# A minibinder against a Nocardiaceae ANTAR domain-containing protein

The binder covered one face of a helix in its target, an ANTAR domain-containing protein from Nocardiaceae, along with the adjoining loop and neighbouring segments from later in the chain. This surface mixed glycines and aliphatic side chains with several charged residues.

Target sequence: MTSRGPASRTDLDIATGVLVGVRGGSVAQAVEDLLATARDNRVSLFELSRTVITIAEGRDGGEPETRRVALARWGTALATEEELIGS

Starting binder, 71 residues: NEEEEEELNEEEEAIVDDNVKFVVSATRKAIKGELSSSEAAIVIAALYTLRRKRPKVFKRVIKRAIEELNQ

The two are predicted to dock like this:
């Protein structure tokens, strides 16, 4: 679970971009949100980041606890379905 | 019917504004050779996600970013 070293930093960068894209705000705000969420919920920052990416892609995956945390925090923003699905 | 009426709400307009600022800043840094690989990954992920999830917002961001860069 920790064998993805350099790729794990890339996951943080990509998740940061996902959050900026779906809801706006600054890069710094997105990074702080990820950091605080990881800290407050005692989950790995890099696993949380990967999980955000997985959810944004509409895929299953990630550690169950981490996925629950990410969905609770960003599920609404990441699941913007009204315009993408309904049509 | 899609882009003719400016149907973006306040939330969407805010998303446009923030992403335009980011894209323009990233592009200017890239031109000067100052964009880091982390910054590049962030801006690419933002645009990719925006295009997939909010295509109307994405089109507005690109249009406005080009306008800003031409000034």
């Amino acid at each position: 679970m920790t064998s993805r070293g350099p790729a794990s930093r890339t996951d943080l960068d990509i998740a940061t971009g996902v959050l900026v894209g779906v809801r706006g705000g600054s890069v710094a705000q997105a990074v702080e949100d990820l950091l605080a969420t990881a800290r407050d919920n005692r989950v790995s920052l890099f696993e949380l980041s990967r999980t955000v990416i997985t959810i944004a892609e509409g895929r299953d995956g990630g550690e169950p606890e981490t996925r629950r945390v990410a969905l609770a925090r960003w599920g609404t923003a990441l699941a913007t379905e009204e315009e993408l699905i309904g049509s | 019917n899609e882009e003719e009426e400016e149907e973006l709400n306040e939330e969407e307009e805010a998303i446009v504004d923030d992403n335009v600022k980011f894209v323009v800043s990233a592009t200017r840094k890239a031109i000067k050779g100052e964009l880091s690989s982390s910054e590049a990954a962030i801006v690419i992920a933002a645009l990719y996600t925006l295009r997939r999830k909010r295509p109307k917002v994405f089109k507005r961001v690109i249009k406005r970013a080009i306008e800003e860069l031409n000034q």

At the outset, the binder's first helix lay against target V20, R23, G24, G25 and V27. Its second helix ran along the target from D13 to V18 and reached target A56 and L78. All structures and effects on binding described here were computed, not measured. Each step was compared with the parent sequence, the best design up to that point. Residues belong to the binder unless assigned to the target.

## 1. S38R

The swap was S38R, and the predicted verdict was weaker binding. In the second helix, S38 had hydrogen-bonded to target D13. Arginine lost that bond and lay against target D13 and R9, where the meeting of positive charges was probably unfavorable. Serine stayed.

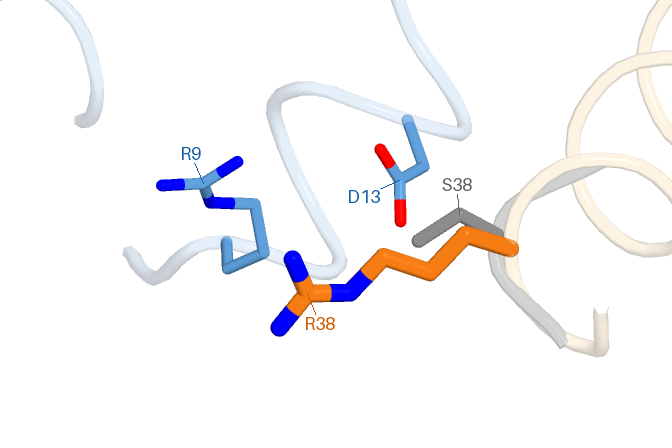
S38R is shown near target R9 and D13, with the old side chain gray, the new one orange and target residues blue. These views use one predicted model apiece and draw its polar contacts as dashes; a bond that most other predictions lack is treated as absent in the text.

## 2. T49V and K59R

When T49V and K59R were made together, predicted binding went up. T49, in the second helix, had touched target V18, whereas valine also reached target G21 and V22. Replacing a hydroxyl with a methyl plausibly suited this nonpolar patch. Position 59, in the third helix, made no lasting target contact with either side chain, but the two effects were not separated. Both swaps were carried forward.

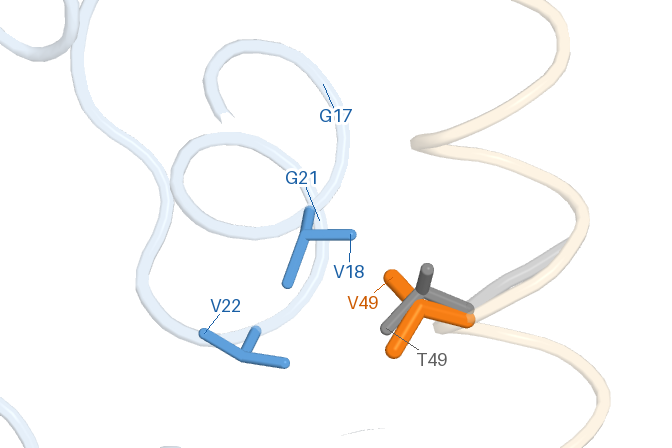
T49V is shown with target G17, V18, G21 and V22.

## 3. D18E and R52G

Introduced into the parent sequence, D18E and R52G severely impaired modelled binding. In the first helix, position 18 lost its hydrogen bond to the backbone of target G25, and N19 lost its own to target V20. In the second, glycine gave up arginine's packing and backbone hydrogen bond at target E57, and may also have loosened the helix. This step could not apportion the damage, and neither swap was kept.

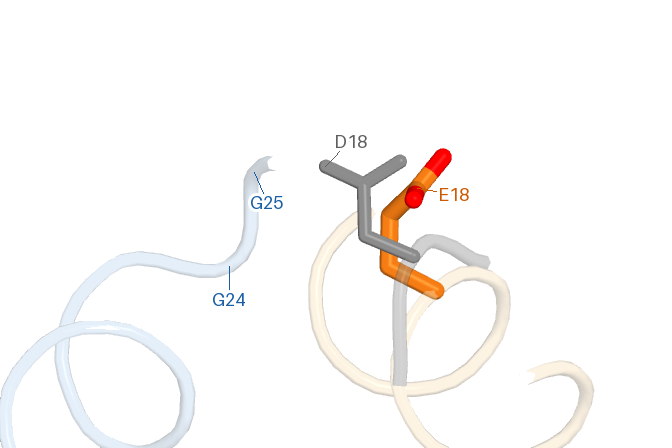
D18E is shown with target G24 and G25.

## 4. F22L

According to the model, binding moved upward after F22L. In the first helix, F22 had rested on target V27. Leucine only grazed target V20 and V27, while D18 gained packing against target G25. The smaller side chain may have let the helix settle against the target's loop. Leucine joined the parent sequence.

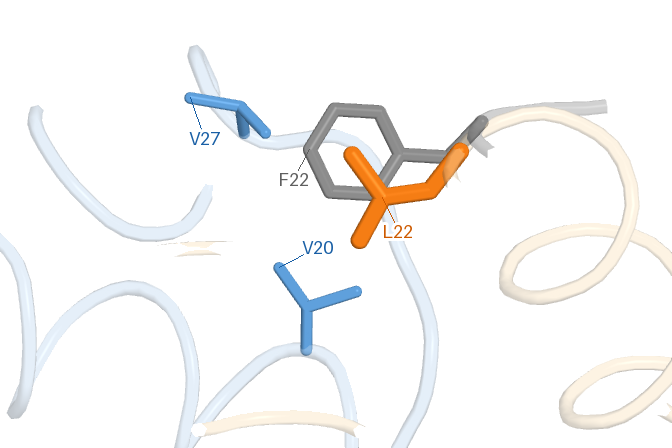
F22L is shown with target V20 and V27.

## 5. D18E

The swap was D18E alone, and it was computed to destabilize binding. Aspartate had fitted against target G24 and G25 and hydrogen-bonded to the latter's backbone. Glutamate retained only the packing on target G25. With charge unchanged, the extra length was the likely difficulty. Aspartate remained.

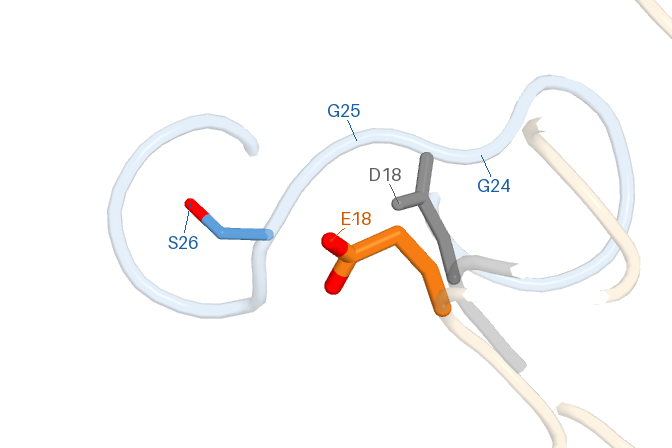
D18E is shown with target G24, G25 and S26.

## 6. N19E

With N19E in the first helix, predicted binding went down. Glutamate still touched target V20 but lost the hydrogen bond to its backbone. Packing also lapsed between D18 and target G25, and between L50 and target G21. A carboxylate cannot donate a hydrogen bond as an amide can, and its charge was probably costly on this nonpolar surface. The swap was dropped.

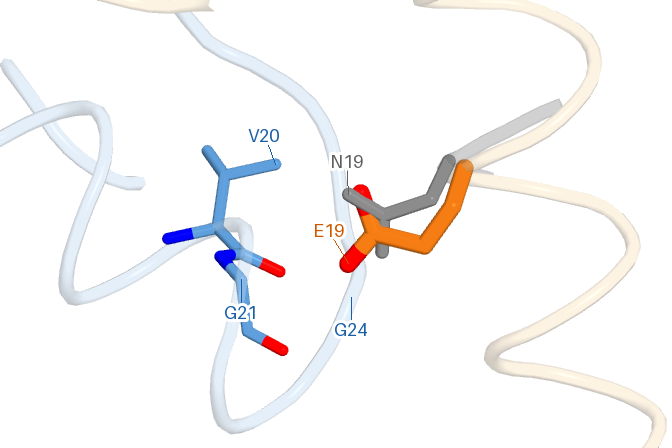
N19E is shown with target V20, G21 and G24.

## 7. R52V

Placed in the parent sequence, R52V did not appreciably alter modelled binding. Arginine had leaned on target E57 and hydrogen-bonded to its backbone, while valine made no persistent contact. Those interactions apparently contributed little on balance. The parent sequence stood.

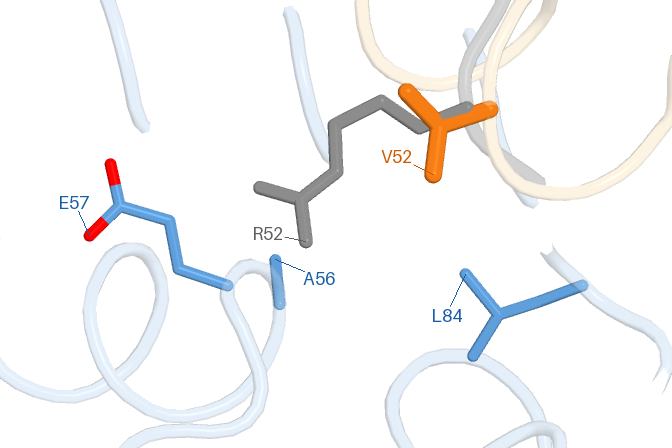
R52V is shown with target A56, E57 and L84.

## 8. I42F

In the model, binding moved downward after I42F. From the second helix, both side chains packed against target D13, T16 and V27, so the contacts did not explain the decline. The rigid ring may have fitted the space less comfortably. Isoleucine was retained.

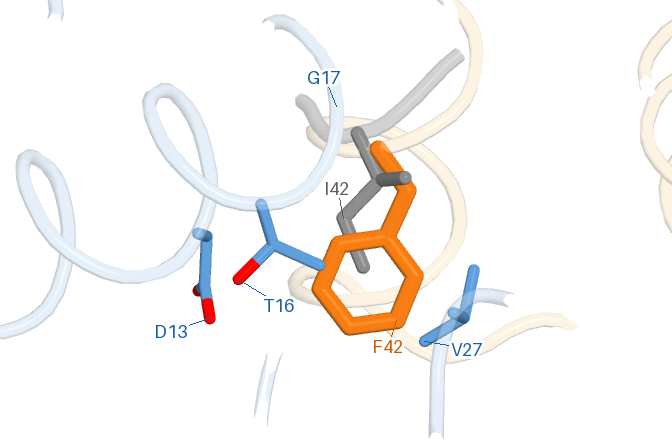
I42F is shown with target D13, T16, G17 and V27.

## 9. V49E

For V49E, the predicted verdict was a large loss of binding. Valine had nestled among target V18, G21 and V22. The variant could not be placed reliably on the target, leaving its contacts unknown. The cost of burying a charge in that nonpolar patch was a likely cause, and valine stayed.

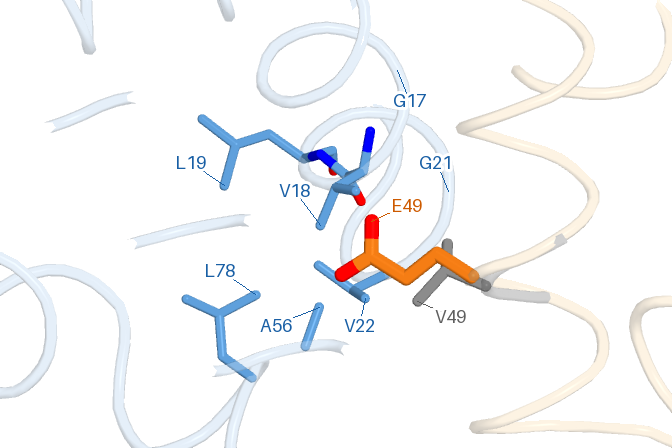
V49E is overlaid on the parent's pose, with target G17, V18, L19, G21, V22, A56 and L78.

## 10. R52S

When R52S was made, predicted binding stayed about level. Serine, like valine before it, gave up the contacts with target E57. Tolerance of both a polar and a nonpolar replacement suggested that the interface depended little on this arginine. The swap was not adopted.

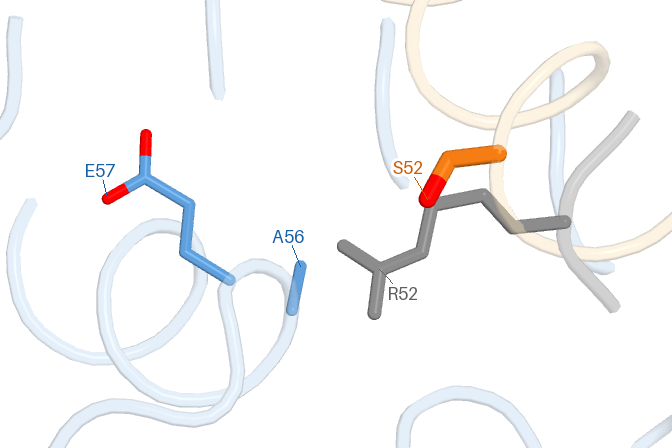
R52S is shown with target A56 and E57.

## 11. D18G

Swapped into the parent sequence, D18G left computed binding essentially unchanged. Glycine lost the hydrogen bond and merely brushed target V20, G24 and G25, while I15 gained contact with target V22. The bond thus seemed dispensable or compensated, and removing the side chain was better tolerated than lengthening it. Aspartate was kept.

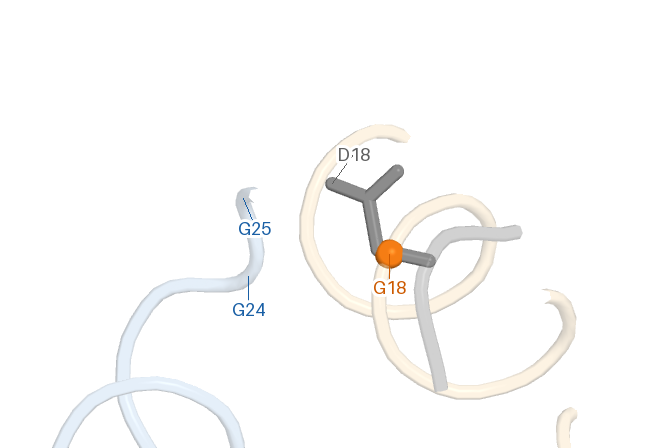
D18G is shown with target G24 and G25.

## 12. N19I and S38T

After N19I and S38T, modelled binding moved neither clearly up nor down. Isoleucine lost the backbone hydrogen bond but packed against target V20 and G21. Threonine preserved the bond to target D13 and added packing there. Elsewhere, I15 met target G24 and K53 formed a salt bridge with target E83, while L50 left target G21. Gains and losses may have cancelled, and neither swap went forward.

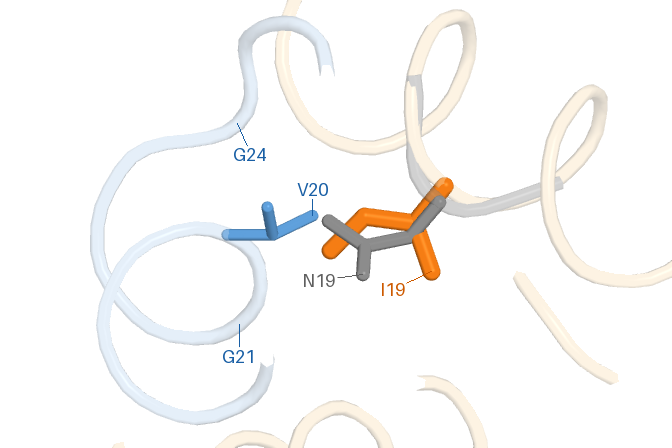
N19I is shown with target V20, G21 and G24.

## 13. K53R

The swap was K53R, and the prediction was neutral for binding. At the end of the second helix, lysine had touched target A56 and E81 and hydrogen-bonded to the backbone of target L78. Arginine packed against target A56 and L78 and bonded to both backbones. Either long, positive side chain seemed to serve, and lysine remained.

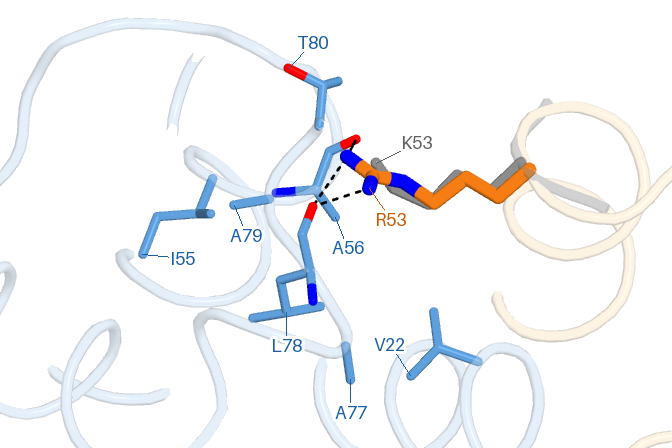
K53R is shown among target residues including V22, A56, L78 and T80.

## 14. A41I

With A41I in the second helix, predicted binding rose. Alanine had scarcely reached target D13, whereas isoleucine lay against target D13 and I14. Farther away, P55 gained contact with target E82. The larger aliphatic group probably covered surface that alanine had left open. Isoleucine entered the parent sequence.

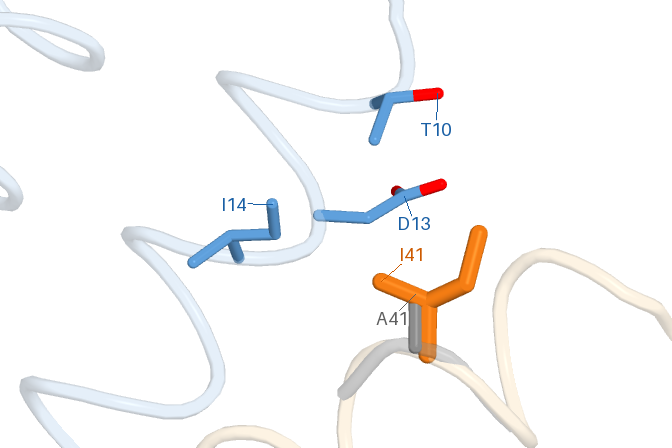
A41I is shown with target T10, D13 and I14.

## 15. I42V and A46V

Introduced together, I42V and A46V impaired computed binding. V42 no longer reached target V27, which L22 now touched. One turn along the second helix, V46 kept alanine's contact with target G17 and added target V20. Meanwhile, N19 lost its packing on target V20, and K53 lost a salt bridge to target E81 and a backbone hydrogen bond to target E82. Shorter reach at 42, crowding at 46 or both could have been responsible. The pair was discarded.

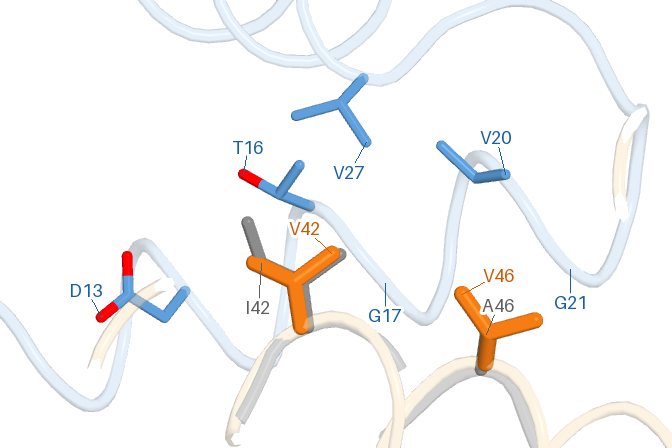
I42V and A46V are shown with target D13, T16, G17, V20, G21 and V27.

## 16. L22Y

According to the model, binding fell sharply after L22Y. Leucine had lightly touched target V20 and V27, while tyrosine rested on target V27, as phenylalanine once had. Both aromatics fared worse than leucine, suggesting that a ring was too bulky here, although the contacts alone did not explain so large a fall. Leucine stayed.

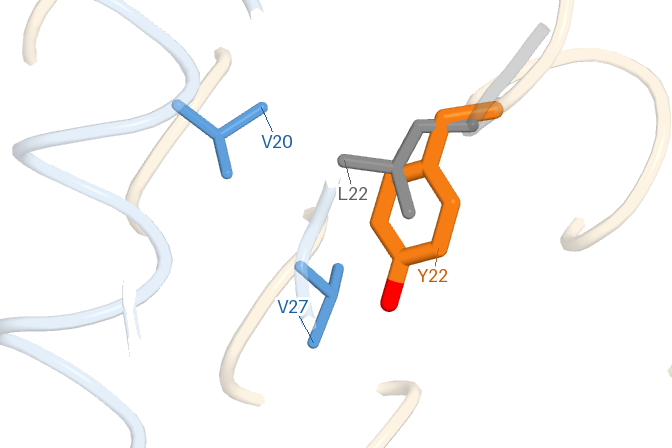
L22Y is shown with target V20 and V27.

## 17. D18N

For D18N, the computed verdict was weaker binding. Asparagine preserved the packing on target G24 and G25 and the backbone hydrogen bond. However, N19 lost its bond and packing to target V20, and K53 lost its salt bridge to target E81 while gaining contact with target T80. Since glycine had been tolerated, these indirect shifts seemed a likelier cause than loss of charge alone. The swap was not kept.

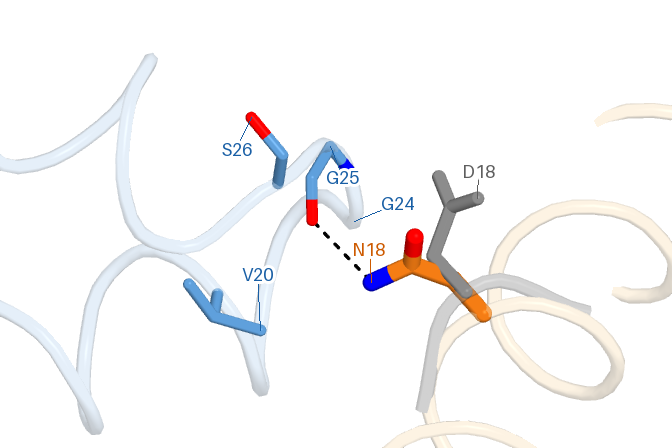
D18N is shown with target V20, G24, G25 and S26.

## The resulting design and the target's preferences

The best design arose in step 14 and carried F22L, A41I, T49V and K59R. Its predicted binding was far better than that of the starting design, and its interface was modelled with confidence.

Final sequence: NEEEEEELNEEEEAIVDDNVKLVVSATRKAIKGELSSSEAIIVIAALYVLRRKRPKVFRRVIKRAIEELNQ

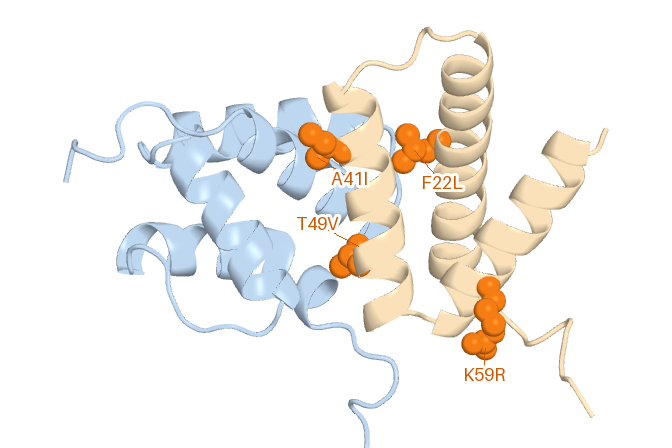
The final complex is shown with the target pale blue, the binder pale orange and side chains that differ from the start as orange spheres.

The predictions favored an aliphatic face on the binder's second helix. I41 and I42 covered the region around target D13, the small A45 and A46 lay over target G17, and V49 met target V18, G21 and V22. On the first helix, leucine at 22 was preferred to either aromatic tried.

Polar contacts flanked this face: S38 bonded to target D13, while D18, N19, K53 and R54 bonded to the target's backbone. The model accepted aspartate or glycine at 18, lysine or arginine at 53, and isoleucine at 19 paired with threonine at 38. Position 52 tolerated valine and serine.

The predictions argued most strongly against glutamate at 49, tyrosine at 22 and the D18E and R52G pair. They also disfavored arginine at 38, glutamate at 19, glutamate or asparagine at 18, phenylalanine at 42, and valines together at 42 and 46. Overall, they favored closely fitted aliphatic side chains over the target's glycine-rich surface, with charge kept away from its nonpolar center.